Q: The target is a DUF4397 domain-containing protein from Clostridium.

Target sequence: MLLFRNSLPDLMSNIRFIHAIPSAPNVDIYANGSLLYSNLAFGQVTEYMYLAPGKYNIQLYKTSTYDDPIISMSIELLPNNMITINITYQNKEIKFFTVNDTITSSNPLLSFVRFINLSPNSPLLSLMLPEGTVLFSESAYLETNEYYPISPGIYNFIVSSSDNSFSKFISNIDLQKGVFITIYIVGLMNDSPQVGYILIKDGVDKKMAIKK

Starting minibinder: DDDDAFDEKEIKRLERMELQQEAYRILREIKKSLANDPEAAEKALDLFEKVVRQIRNIDDFNPSIVPELLKFLEESKSEKLRKRFKRVLKKIL

A: Every structure and binding effect here is computed rather than measured.

Q: What does D3V+R28P do to the binder?

A: The variant ranks lower than the start and cannot be placed reliably on the target. In the binder's first helix, R28 had touched target L124, hydrogen-bonded to the E138 backbone and formed a salt bridge with E143. Binder loop residue D3 had no stable partner. Proline probably costs those bonds and distorts the helix, though the changes are not separated.

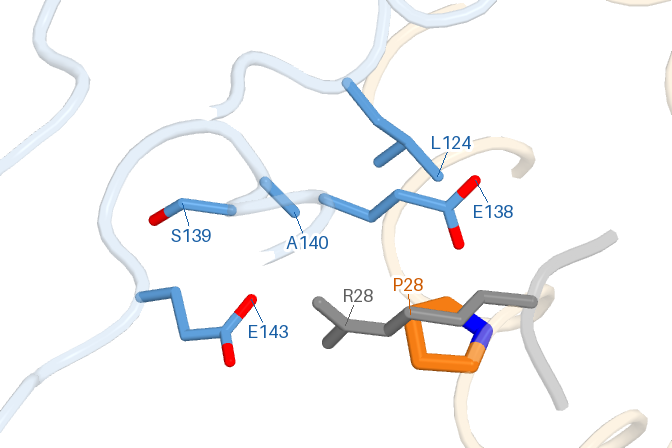
R28P, with the old side chain gray, the new one orange, and target residues including L124, E138 and E143 blue. In every panel, a dashed line is a polar contact in that particular model; the text follows the consensus of the predictions, so the two can differ.

Q: How about M17Y, in the same helix?

A: It is expected to be a stronger binder and becomes the running best. Tyrosine keeps methionine's contacts with target P120, N121 and L188 and adds a hydrogen bond to D191. A nonpolar ring with a polar tip seems to suit this mixed patch. Binder R13 also gains a hydrogen bond to target S23.

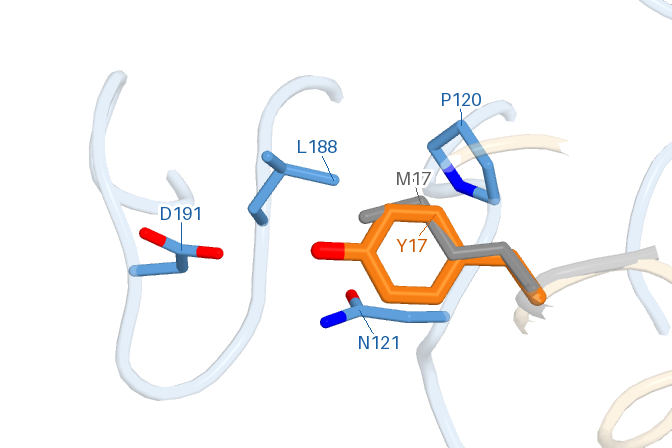
M17Y beside target P120, N121, L188 and D191.

Q: And Q21W, one turn along?

A: That is far inferior by the score, with no dependable binding pose. Glutamine had rested against target P120 and Y141 and hydrogen-bonded to the backbone of P120 and S122. Tryptophan is probably too bulky here and cannot reproduce those bonds.

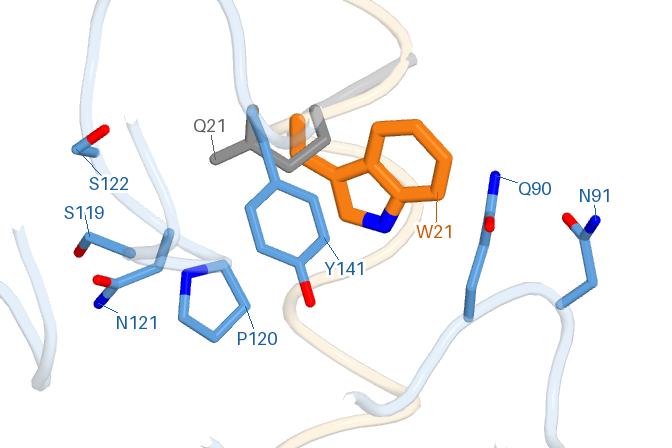
Q21W with target P120, S122 and Y141.

Q: What happens with E18L, also in the first helix?

A: It ranks about level, so the running best keeps E18. Glutamate touches target Y89, Q90 and N91 and hydrogen-bonds to the backbone of N91 and K92. Leucine instead lies against Y89, P120 and Y141. Binder Y17 and Q21 lose target P120, while binder L14 gains it and binder Y24 bonds to target D163. The gains and losses may cancel.

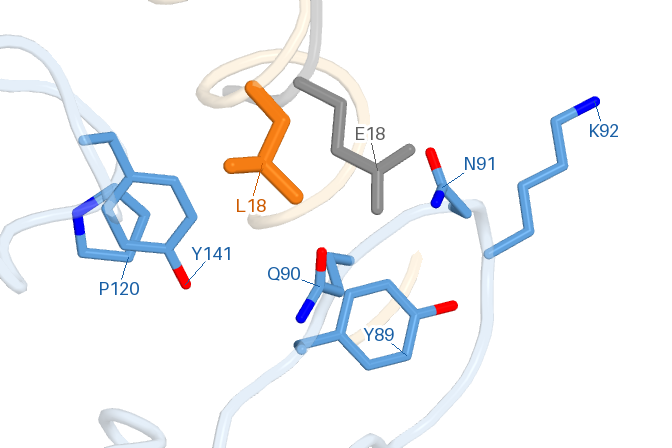
E18L among target Y89, N91, K92, P120 and Y141.

Q: How does L14N fare?

A: It is expected to be a much weaker binder, and its placement becomes uncertain. This first-helix leucine had leaned on target Y89. Polar asparagine is presumably a poor substitute against an aromatic ring.

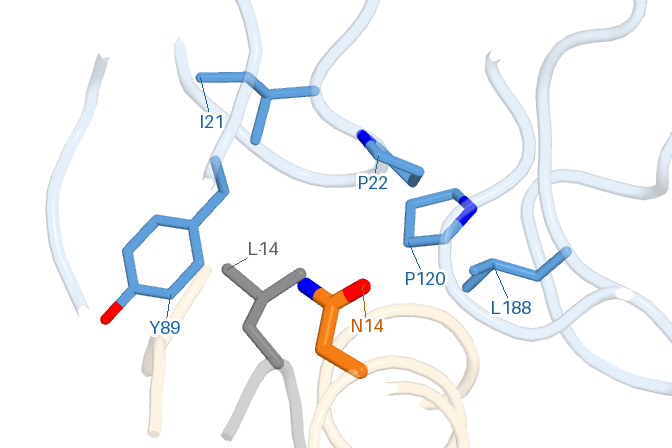
L14N laid onto the earlier design's pose, near target I21, Y89 and P120.

Q: What about D2Q+A5Y, in the binder's opening loop?

A: The pair ranks higher and joins the running best. Where aspartate had no lasting contact, glutamine touches target I70, E93 and I94 and hydrogen-bonds to the backbone of both isoleucines. Alanine had reached only target I70, whereas tyrosine also meets A24, P25, V27, K62 and I94 and bonds to the P25 backbone. Both plausibly anchor the loop on this largely nonpolar surface, so neither gets sole credit.

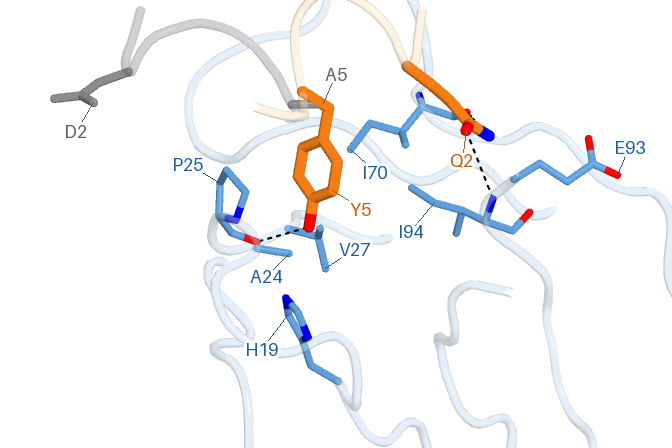
D2Q+A5Y with target P25, V27, I70, E93 and I94.

Q: What does E15D do in the first helix?

A: It ranks far lower, and no convincing complex emerges. Glutamate had lain against target K92. Aspartate keeps the charge but is one carbon shorter and less favorable in helices, so reach or helix stability may matter. The contact alone hardly explains so large a drop.

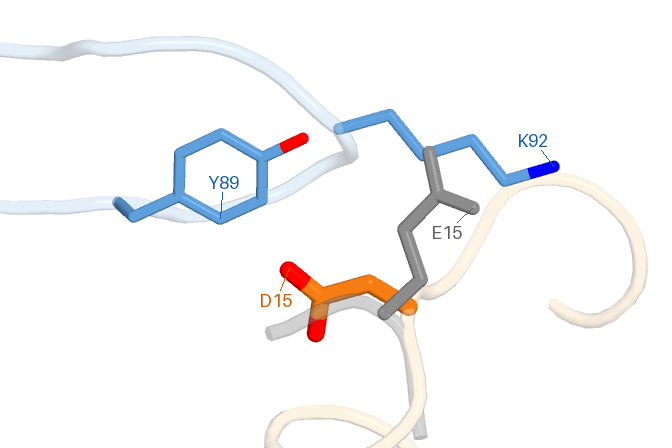
E15D overlaid on the earlier design's pose, with target Y89 and K92.

Q: And F6L, in the opening loop?

A: This variant is superior by the score and is carried forward. Leucine keeps phenylalanine's contacts with target Y89 and I94 but trades I21 for A24. A smaller hydrophobic side chain may fit more comfortably beside binder Y5.

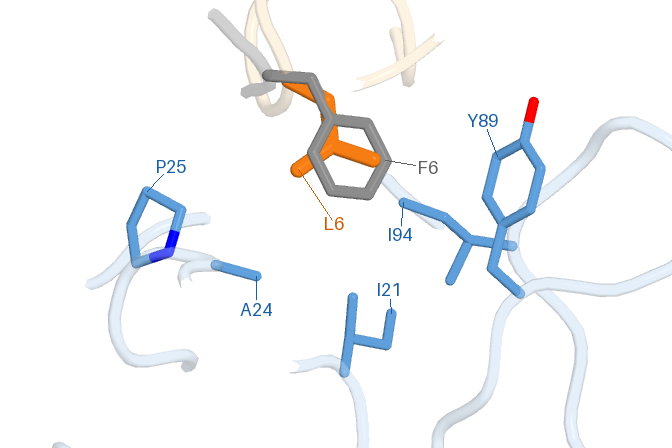
F6L near target I21, A24, Y89 and I94.

Q: What comes of R25D, in the first helix?

A: A much weaker binder is expected. Arginine had contacted target A140 and hydrogen-bonded to the Y141 backbone, while aspartate only grazes A140. It seems too short for that bond, and nearby target E143 may repel it. A new bond from binder R13 to the target's S192 backbone does not compensate.

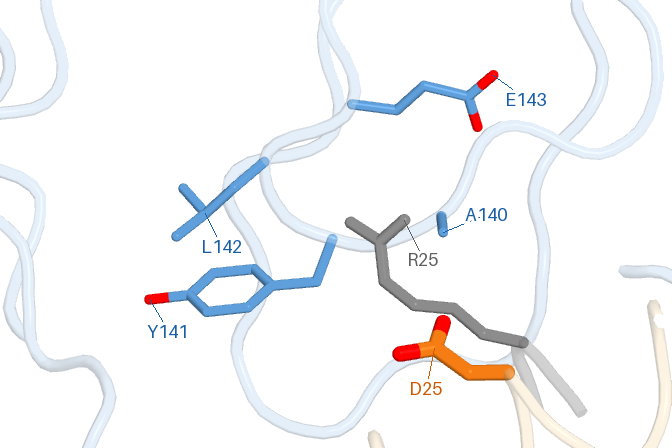
R25D beside target A140, Y141 and E143.

Q: How does L14F+E18L compare?

A: By the score it is far inferior to the running best, and its pose is unresolved. The changes replace both the leucine against target Y89 and the glutamate bonded to target N91 and K92. Phenylalanine may crowd the site, but this variant alone cannot apportion the loss.

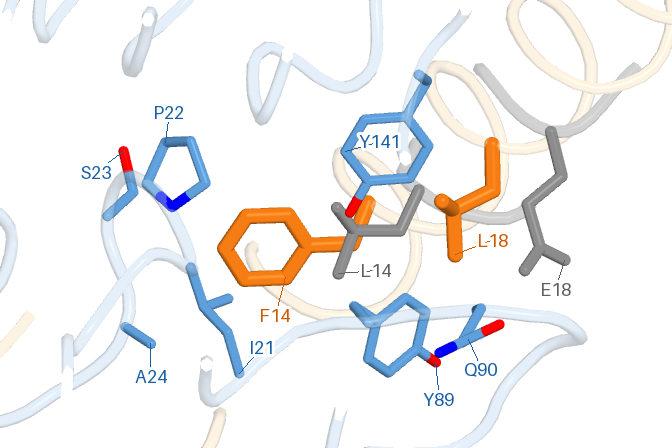
L14F+E18L with target I21, Y89, Q90 and Y141.

Q: And E18L alone, on the present running best?

A: This time it ranks lower. Leucine again gives up the bonds to target N91 and K92 and meets P120 and Y141, while binder Y17 and Q21 lose target P120. The contacts do not explain why a similar trade now costs more. The steeper fall of the preceding pair suggests that L14F added harm.

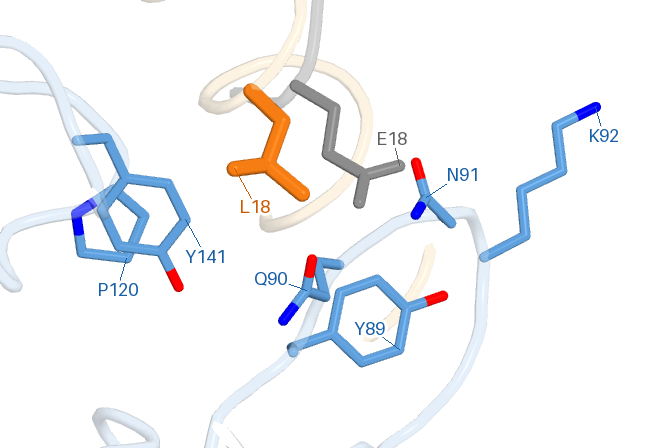
E18L near target Y89, N91, K92, P120 and Y141.

Q: What about F48L+P67N, in the second and third helices respectively?

A: The variant ranks higher and becomes the running best. Neither position holds a steady target contact before or after, although binder D1 now touches target D68. An indirect effect through the binder's fold is possible, but the contacts leave the cause unclear.

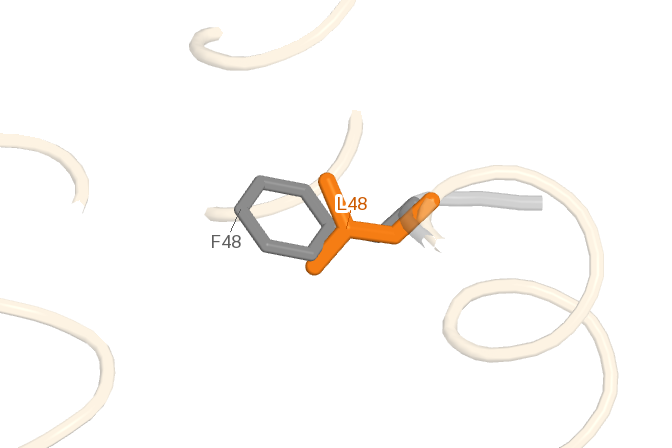
F48L, with no target residue close enough to draw.

Q: What does Q2F do in the opening loop?

A: It is expected to be a weaker binder. Phenylalanine touches target Y89, E93 and I94 but loses I70 and cannot make glutamine's backbone hydrogen bonds. Binder L6 also loses target I94, while binder E15 gains target Y89 and K92. The amide's bonds appear to be worth more than an added ring.

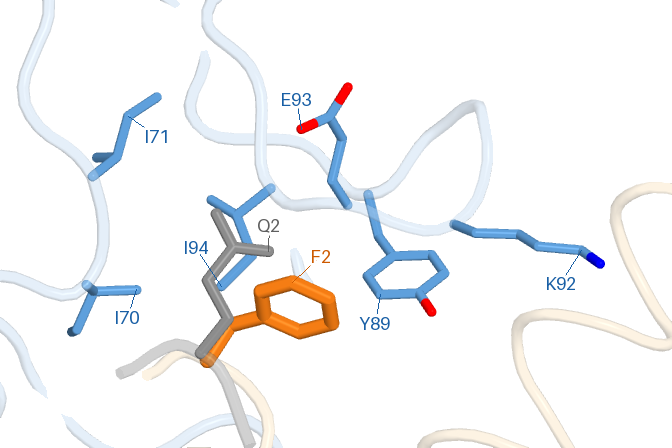
Q2F among target I70, Y89, E93 and I94.

Q: How about E18S+N62W?

A: It is inferior by the score. Serine merely brushes target Y89, Q90 and N91, without glutamate's backbone bonds. Binder loop residue N62 had skimmed target P123 and D163, and tryptophan finds no stable partner there. Shortening binder E18 is a likely cause, though it is not isolated.

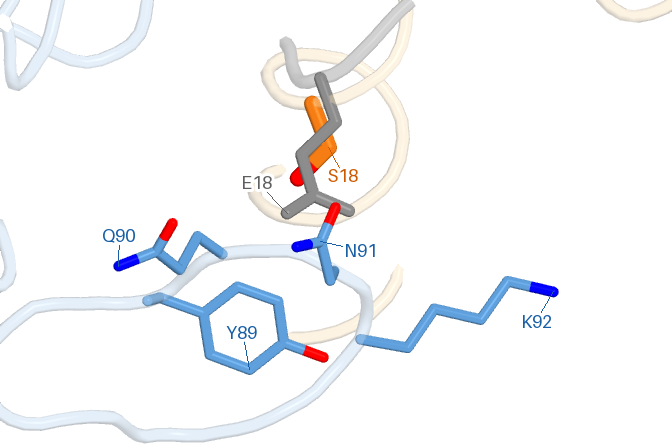
E18S beside target Y89, Q90, N91 and K92.

Q: And R13A, in the first helix?

A: The ranking is essentially unchanged, and the running best keeps R13. Alanine loses a hydrogen bond to target S23 and a salt bridge with D191, and binder Y17 loses its bond to D191 too. These polar links may add little net benefit because water competes for them.

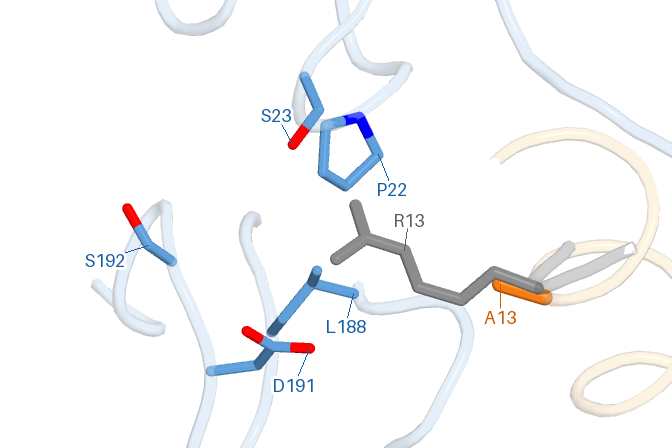
R13A near target S23, D191 and S192.

Q: Which design is best overall?

A: It carries D2Q+A5Y+F6L+M17Y+F48L+P67N and ranks far higher than the start, with a confidently predicted interface.

Its sequence: DQDDYLDEKEIKRLERYELQQEAYRILREIKKSLANDPEAAEKALDLLEKVVRQIRNIDDFNPSIVNELLKFLEESKSEKLRKRFKRVLKKIL

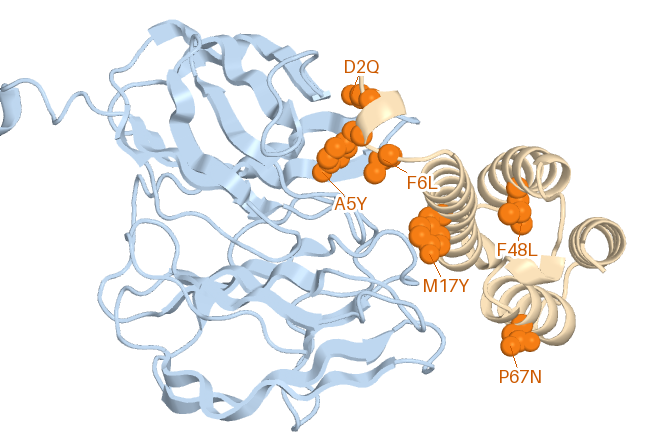
The whole final complex, with the target pale blue, the binder pale orange and side chains that differ from the start as orange spheres.

Q: What does this target want from a binder?

A: The predictions favor nonpolar contact combined with hydrogen bonds to the target's backbone. In the binder's opening loop, that means an amide at Q2, a hydroxyl-bearing ring at Y5 and a medium-sized hydrophobic side chain at L6, gathered around target I94.

Along the binder's first helix, they favor leucine at 14 against target Y89, tyrosine at 17 against target P120 and L188, and glutamate at 15. Binder E18, Q21, R25 and probably R28 supply long polar side chains that reach the target's backbone, while R13 appears dispensable. Away from the interface, binder L48 and N67 are favored as a pair.

The predictions argue against trading backbone bonds for hydrophobic bulk at binder positions 2, 18 and 21, against asparagine at 14 or aspartate at 15 or 25, and probably against phenylalanine at 14 or proline at 28.